User: The target is the DUF6457 domain-containing protein from Rothia.

Target sequence: MTEKSPHDLELARQFLAQLADRLNLDPALIGQTMPHLLSMTKHVAHGVVRPAAPLAAFLVGYAAGQAPGQDADEQVEGVRAALEQVEILIDEYKERADG

Starting nanobody, numbered sequentially: QVQLVESGGGPVEAGGSLRLSCAASGRTRSIYRMAWFRQAPGKEREFLSVLFWRTDWESIADSVKGRFTMSRDPAKITVYLQMNGLKPEDTAVYYCAALVRPVVGGMRRPEPYDDWGQGTQVTVSS

In silico complex, binder last:
Amino acid sequence: MTEKSPHDLELARQFLAQLADRLNLDPALIGQTMPHLLSMTKHVAHGVVRPAAPLAAFLVGYAAGQAPGQDADEQVEGVRAALEQVEILIDEYKERADG
Amino acid sequence: QVQLVESGGGPVEAGGSLRLSCAASGRTRSIYRMAWFRQAPGKEREFLSVLFWRTDWESIADSVKGRFTMSRDPAKITVYLQMNGLKPEDTAVYYCAALVRPVVGGMRRPEPYDDWGQGTQVTVSS
């Protein structure tokens, strides 16, 4: 899922920028958050279970979209704040499995 | 409660630099964000920068981007505001604030921040 060639990543960026445009979203949002989102989905897939990864990404985007803040920098702040909560929950899952 | 103590303010000539410090103590494990705000006489508190404690990621206000940089020393539980190219318009009381709840938005507003320092005066002369 996460070991993609540079060509694959560039194709993904082009597709997602066009999707953002169709959804009336600033393409800088996905451009600035893509590496962090990919890292998070990898951590969920391996640390919890693979089906949770795309659904966690949906919840991150949904939570950030509801937060106050209208410009792209504030939207990136929201995505990063939501991603942080995912990582904290993964850590809690690991500690329960160990304990 | 997190206790915050700012230092490093003072008079400085236009074009000069200052580095502000804010040391945190108390329940510091609760910190999600550290932020800098400032307040000039007769004005509302203005957001300058926020640092995500877990990831060491900084978001900074457009008005000071390129001149101000926030950083941290996690061993001392201290954040810094490096201020370069200071202008008389930067004259204000500078406040450090801590966010101890996991909020997703509103980090540029003062209301979510429960713990504040007393502030340090920066005075930029022409």

Reply: All structures and binding outcomes here are predictions from modeling, not measurements.

User: What do the nanobody mutations Trp57 to Phe in CDR2 and Val104 to Leu in CDR3 do?

Reply: Predicted affinity is essentially unchanged, so the starting design remains the template. Phe57 covers target Val76, Glu77 and Arg80 as tryptophan does. Leu104 trades target Gly78 for Ala63, Ala81 and Ala82.

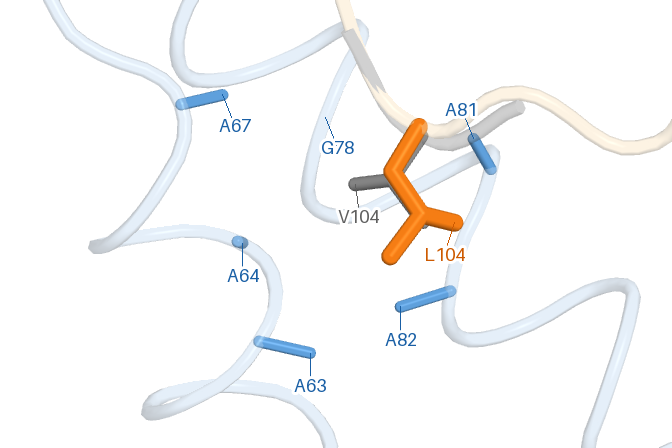
Val104 to Leu near target Ala63, Gly78, Ala81 and Ala82, with the old side chain gray, the new one orange and target residues blue. Only one of the repeated predictions is pictured each time, with dashes for its possible hydrogen bonds; a bond that most other predictions lack is treated as absent in the text.

User: And Trp57 to Phe with Val104 to Ile?

Reply: This pair comes out ahead in the prediction and becomes the template. Phe57 gives up target Val76, while Ile104 keeps Gly78 and adds Ala81 and Ala82. Only position 104 differs from the previous round, so isoleucine's shape may suit this patch of small helix residues better than leucine's.

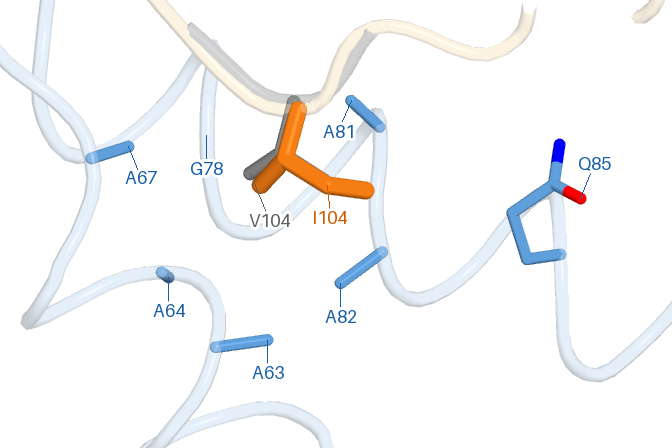
Val104 to Ile beside target Gly78, Ala81 and Ala82.

User: What about Phe52 to Trp in CDR2, with Ile104 to Val and Gly106 to Ser in CDR3?

Reply: Predicted affinity decreases sharply, and no reliable pose emerges. In the template, Phe52 lies against target Glu77, Arg80 and Ala81, and Gly106 grazes Pro68. The starting design accommodates Val104, so the larger ring or the loss of glycine's flexibility is more suspect.

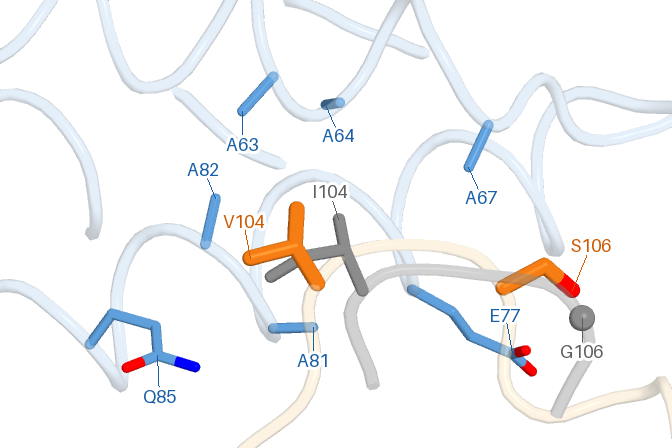
Ile104 to Val and Gly106 to Ser near target Ala63, Ala81 and Ala82.

User: How about Met34 to Leu in CDR1 and Pro112 to Asn in CDR3?

Reply: The predicted effect is positive, and both join the template. Neither position touches the target consistently before or after, so contacts do not explain the gain.

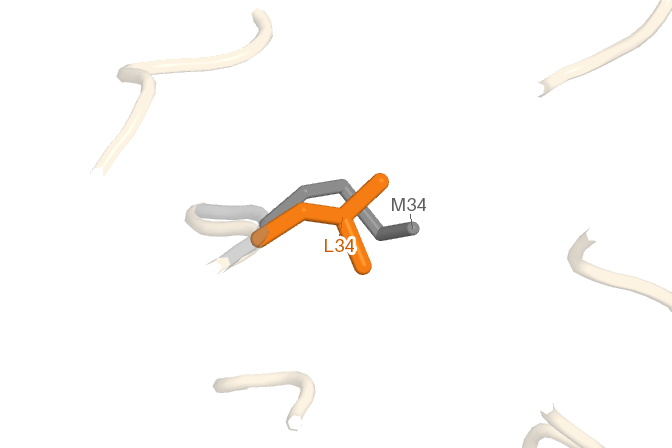
Met34 to Leu, with no target residue close enough to draw.

User: What happens with Arg54 to Lys in CDR2 and Arg108 to Asn in CDR3?

Reply: The pair is computed to be strongly unfavorable, leaving the placement uncertain. The template's Arg54 rests on target Glu84 and Ile88 and forms a salt bridge with Asp91, while Arg108 meets Glu74 and pairs with Glu77. Lysine has less reach and asparagine no charge, so either could loosen the hold on this acidic helix.

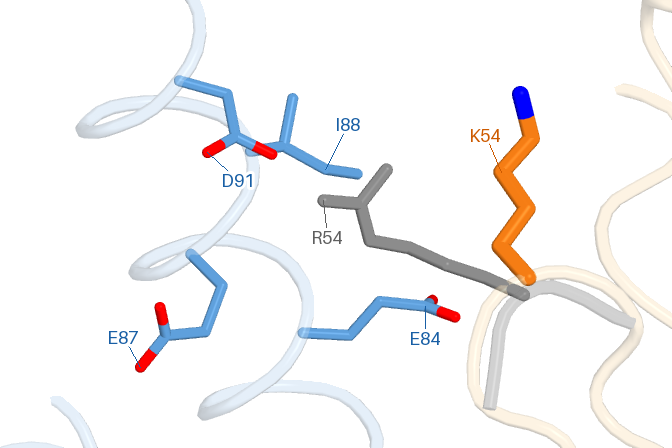
Arg54 to Lys, laid onto the template's pose, near target Glu84, Ile88 and Asp91.

User: And Phe52 to Lys with Arg109 to Asn in CDR3?

Reply: It falls far behind in the prediction, without a dependable pose. Lysine replaces the ring on target Glu77, Arg80 and Ala81 with a flexible chain whose charge may be unwelcome beside Arg80. Arg109 only brushes target Pro68, but its loss could matter too.

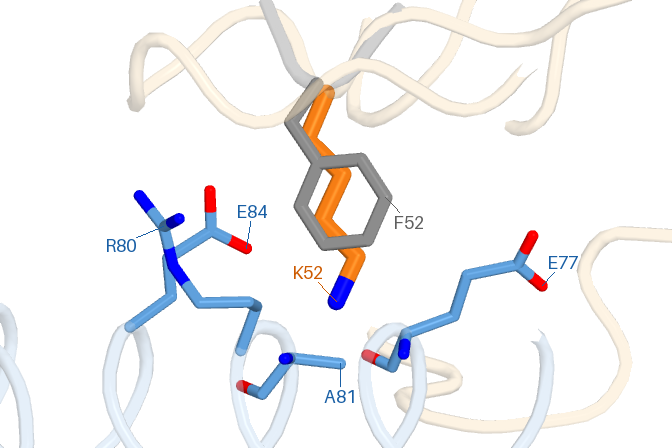
Phe52 to Lys, laid onto the template's pose, near target Glu77, Arg80 and Ala81.

User: What of Tyr32 to His in CDR1 with Arg54 to Ser?

Reply: Predicted affinity drops steeply, and the model cannot settle on a complex. The template's Tyr32 only skims target Glu84, Gln85 and Ile88. Serine is too short to replace Arg54's packing and cannot form its salt bridge to target Asp91, making it the likelier cause.

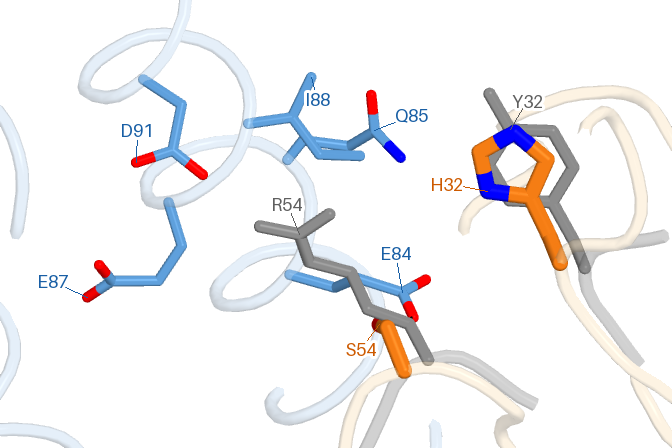
Arg54 to Ser and Tyr32 to His near target Glu84, Gln85, Ile88 and Asp91.

User: How do Ile104 to Leu and Arg109 to Thr fare?

Reply: The predicted effect is strongly negative, with no trustworthy pose. Ile104's fit on target Gly78, Ala81 and Ala82 is at stake, but Leu104 holds a pose in the first round. Arg109 may therefore matter more than its faint contact suggests, perhaps through its charge or the loop's shape.

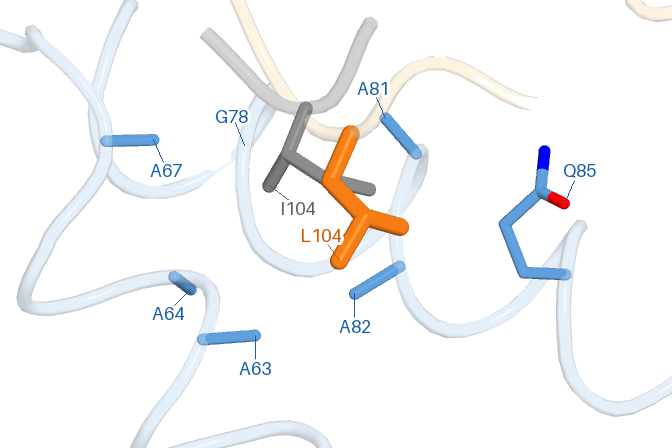
Ile104 to Leu near target Gly78, Ala81 and Ala82.

User: Suppose Phe52 to Leu, Gly106 to Ala and Arg108 to Lys come together?

Reply: They come out far behind in the prediction, with no clear binding position. Though conservative, they remove the ring over target Ala81, restrict the loop near Pro68 and shorten the partner of Glu77. Their effects cannot be separated.

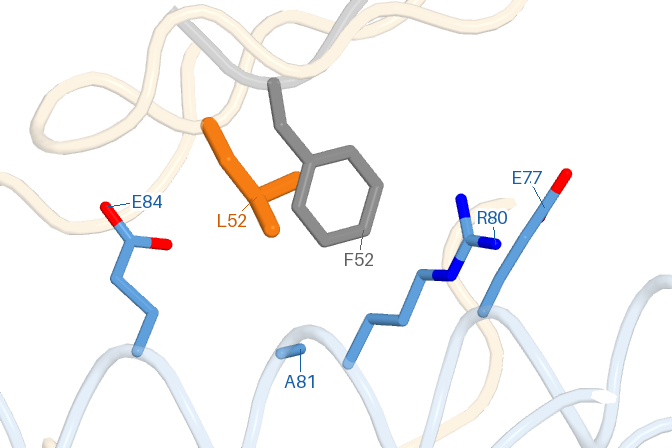
Phe52 to Leu near target Glu77, Arg80 and Ala81.

User: What about Glu58 to Thr in CDR2, with Val103 to Leu and Met107 to Leu in CDR3?

Reply: Predicted affinity increases, and the template takes all three. Position 58 still has no lasting target contact, 103 still grazes target Ala81, and Leu107 only brushes the Glu77 that methionine packs against. Contacts do not account for the gain, though shedding a negative charge may help against an acidic surface.

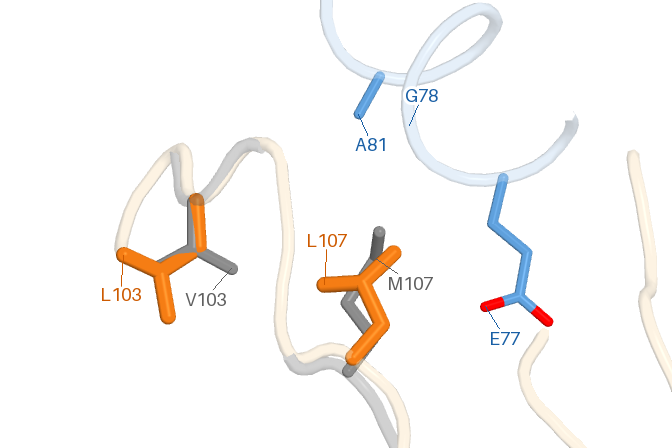
Met107 to Leu and Val103 to Leu near target Glu77, Gly78 and Ala81.

User: And Phe52 to Trp with Ile104 to Leu?

Reply: This is computed to be unfavorable. Trp52 keeps target Glu77 and Arg80 but loses Ala81, and the binder's Phe57 slips off Glu77. Leu104 again exchanges target Gly78 for Ala63. The bulkier ring may unsettle the CDR2 packing, though leucine could share the cost.

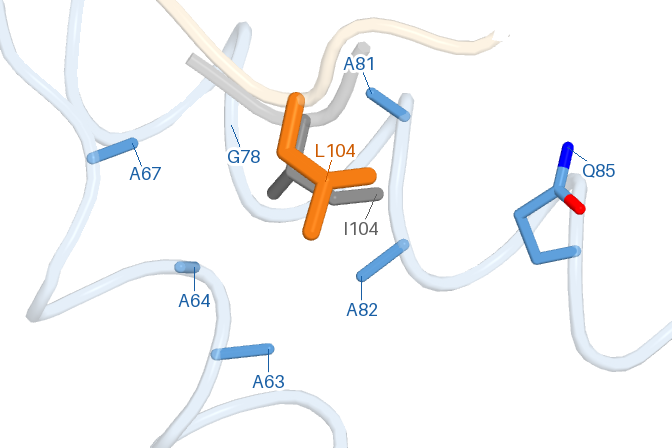
Ile104 to Leu near target Ala63, Gly78, Ala81 and Ala82.

User: What if Phe57 to Trp and Ile104 to Val restore the starting residues?

Reply: The prediction is about level, and the template stays. Trp57 regains target Val76, while Val104 holds Gly78 and Ala82 but loses Ala81. These may offset each other, and the earlier advantage of Phe57 with Ile104 seems to depend on the surrounding sequence.

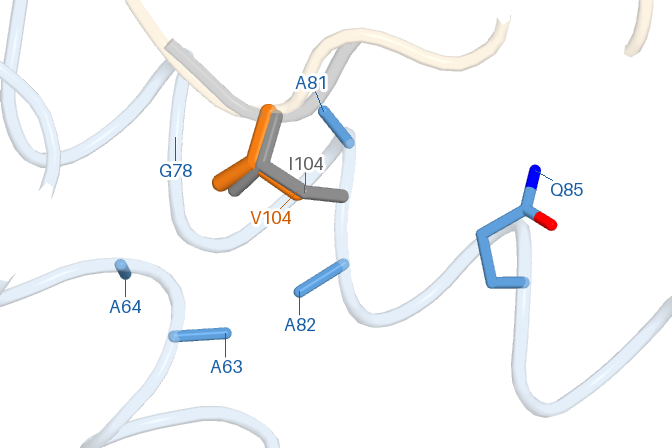
Ile104 to Val beside target Gly78, Ala81 and Ala82.

User: How about Val50 to Tyr, Phe52 to Val and Phe57 to Tyr, all in CDR2?

Reply: Predicted affinity decreases greatly. Tyr50 and Leu107 now press on target Glu77, but Val52 leaves the ring's patch and merely grazes Glu84, and Tyr57 keeps only Arg80. The binder also loses Arg54's packing on Glu84, Ser59's packing on Glu77 and framework Lys65's salt bridge to Asp73. Reshaping this cluster apparently disturbs the wider interface.

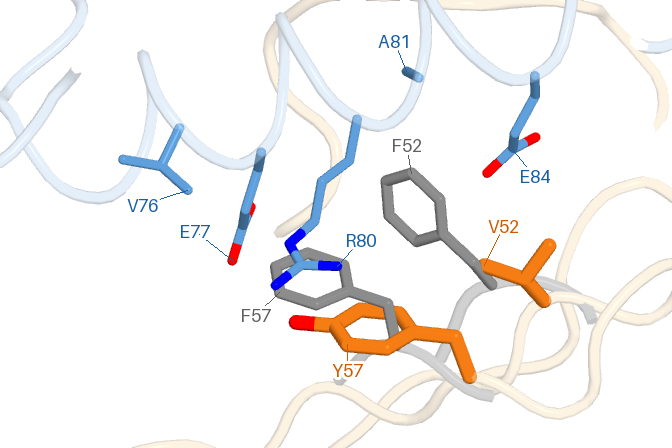
Phe52 to Val and Phe57 to Tyr near target Glu77, Arg80, Ala81 and Glu84.

User: And Ile104 to Leu with Leu107 to Ala?

Reply: The variant comes out behind in the prediction. Leu104 retains target Ala81 and Ala82 but misses Gly78, as in its other modeled poses. Ala107 skims target Glu77 much as leucine does. The lost Gly78 contact or the smaller side chain at 107 could be responsible.

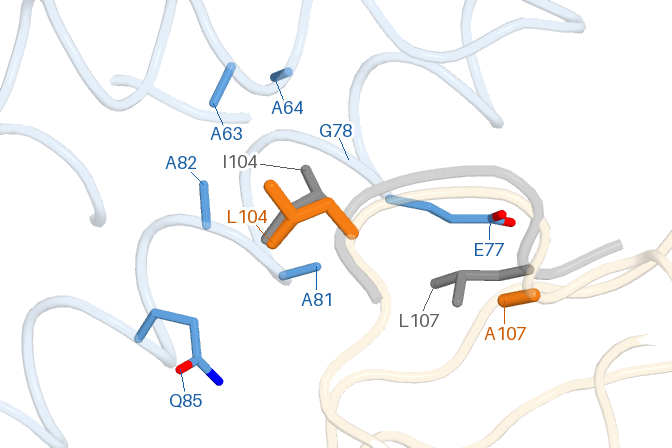
Ile104 to Leu and Leu107 to Ala near target Glu77, Gly78, Ala81 and Ala82.

User: What do Arg33 to Asp in CDR1 and Phe52 to Arg do?

Reply: The predicted effect is severely negative, and no convincing pose remains. The template's Arg33 forms a salt bridge with target Glu84, which aspartate would probably repel. Arg52 would also put a positive charge beside target Arg80 in place of the ring.

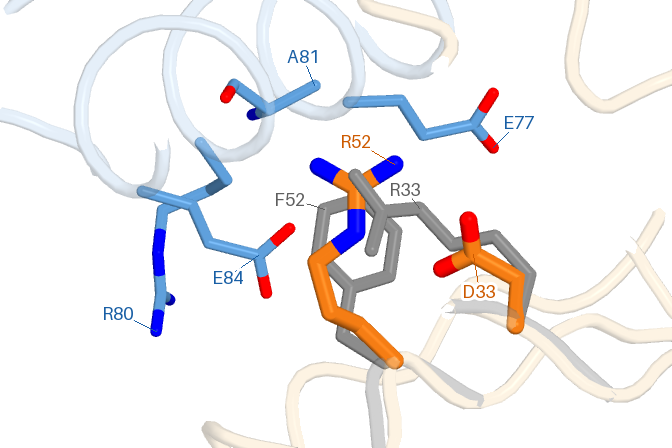
Phe52 to Arg and Arg33 to Asp, laid onto the template's pose, near target Glu77, Arg80, Ala81 and Glu84.

User: What about Tyr32 to Val, Phe52 to Trp and Leu103 to Met?

Reply: Together they are computed to be highly unfavorable. Trp52 again loses target Ala81, and Phe57 again leaves Glu77. Val32 grazes only target Glu84, Met103 stays marginal at Ala81, and Arg109's new packing on Pro68 does not compensate. The recurring losses suggest that tryptophan fits poorly, without showing how much of the drop it causes.

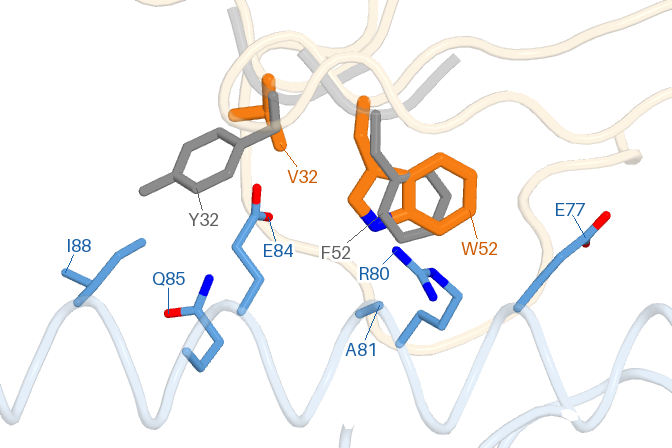
Phe52 to Trp and Tyr32 to Val near target Arg80, Ala81, Glu84 and Ile88.

User: How do Ser59 to Asp in CDR2 and Arg108 to Met fare?

Reply: They trail far behind in the prediction, and the pose is unresolved. In the template, target Glu77 takes a hydrogen bond from Ser59 and a salt bridge from Arg108. Aspartate brings a like charge and methionine removes the opposite one, so both probably work against that glutamate.

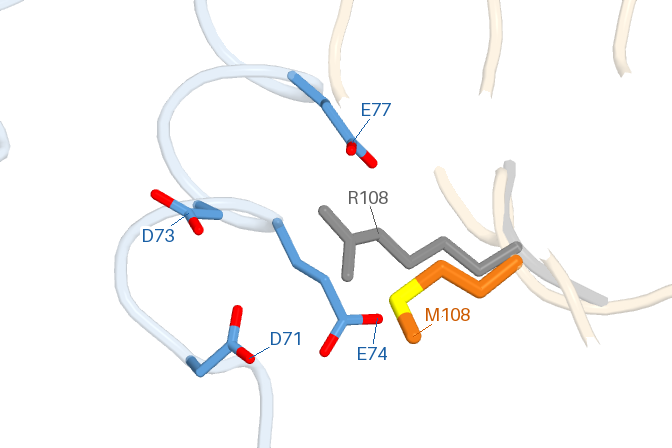
Arg108 to Met, laid onto the template's pose, near target Glu74 and Glu77.

User: And Phe52 to Ile with Arg54 to Lys?

Reply: Predicted affinity falls heavily, with no credible pose. Isoleucine lacks the flat face that covers target Glu77, Arg80 and Ala81, and lysine may not reproduce arginine's pairing with Asp91. Hydrophobicity and charge alone seem insufficient for this pair.

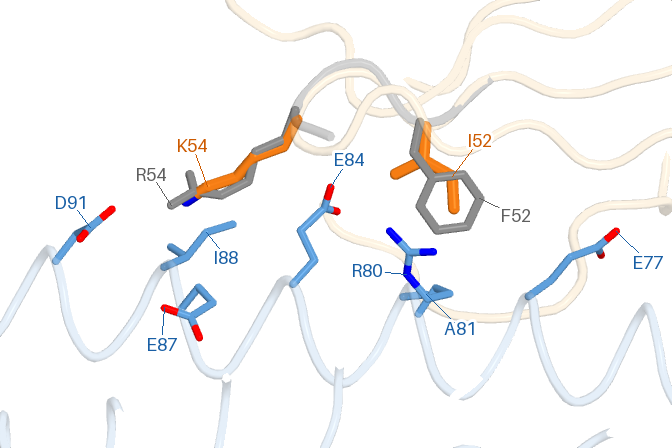
Arg54 to Lys and Phe52 to Ile, laid onto the template's pose, near target Arg80, Ala81, Glu84 and Asp91.

User: What about Phe52 to Asn with Ser59 to Lys?

Reply: The predicted effect is again strongly negative, with no well-defined placement. Asparagine offers little nonpolar surface to target Ala81. Lysine complements target Glu77 in charge, but may be too long for the spot where serine makes its hydrogen bond.

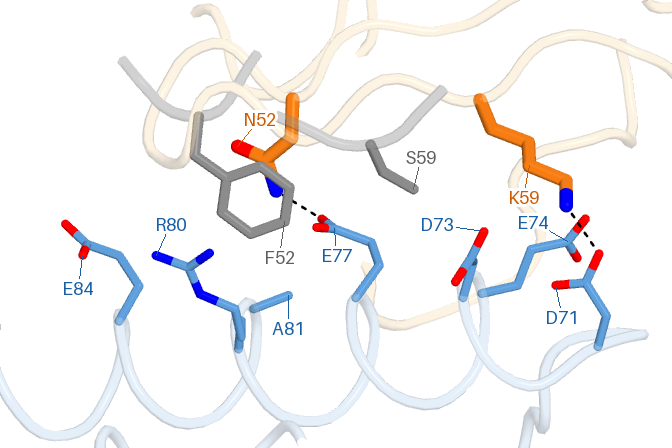
Phe52 to Asn and Ser59 to Lys near target Glu77, Arg80 and Ala81.

User: Which design is best overall?

Reply: The template from round ten, which comes out far ahead of the start in the prediction and has a confidently modeled interface. It carries Met34 to Leu, Trp57 to Phe, Glu58 to Thr, Val103 to Leu, Val104 to Ile, Met107 to Leu and Pro112 to Asn.

Final sequence: QVQLVESGGGPVEAGGSLRLSCAASGRTRSIYRLAWFRQAPGKEREFLSVLFWRTDFTSIADSVKGRFTMSRDPAKITVYLQMNGLKPEDTAVYYCAALVRPLIGGLRRPENYDDWGQGTQVTVSS

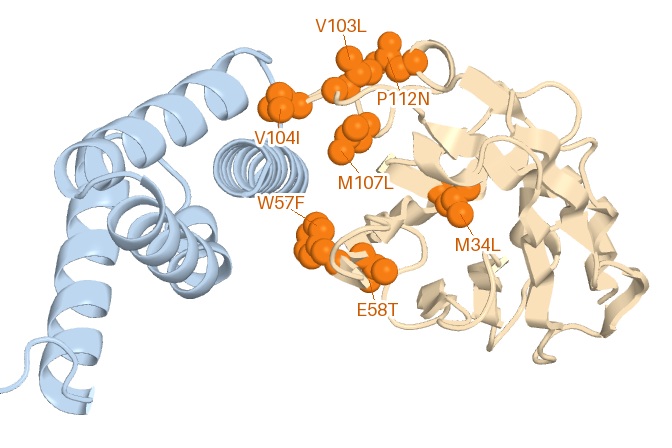
The final complex, with the target pale blue, the binder pale orange and side chains that differ from the start as orange spheres.

User: What does this target want from a binder?

Reply: The predictions favor positive charges along its acidic helix: binder Lys65 at target Asp73, Arg108 at Glu77, Arg33 at Glu84 and Arg54 at Asp91, with a small hydrogen-bonding Ser59 also at Glu77. Between these, they favor Phe52 over target Glu77, Arg80 and Ala81, phenylalanine or tryptophan at 57, and a beta-branched isoleucine or valine at 104 against Gly78 and Ala82.

They argue against replacing Phe52 or those arginines, even conservatively, against leucine at 104, and against acidic residues facing the target's glutamates. Tyr32, Gly106 and Arg109 also look worth keeping despite their light contacts. Since every round combines mutations, these preferences for individual positions remain inferences.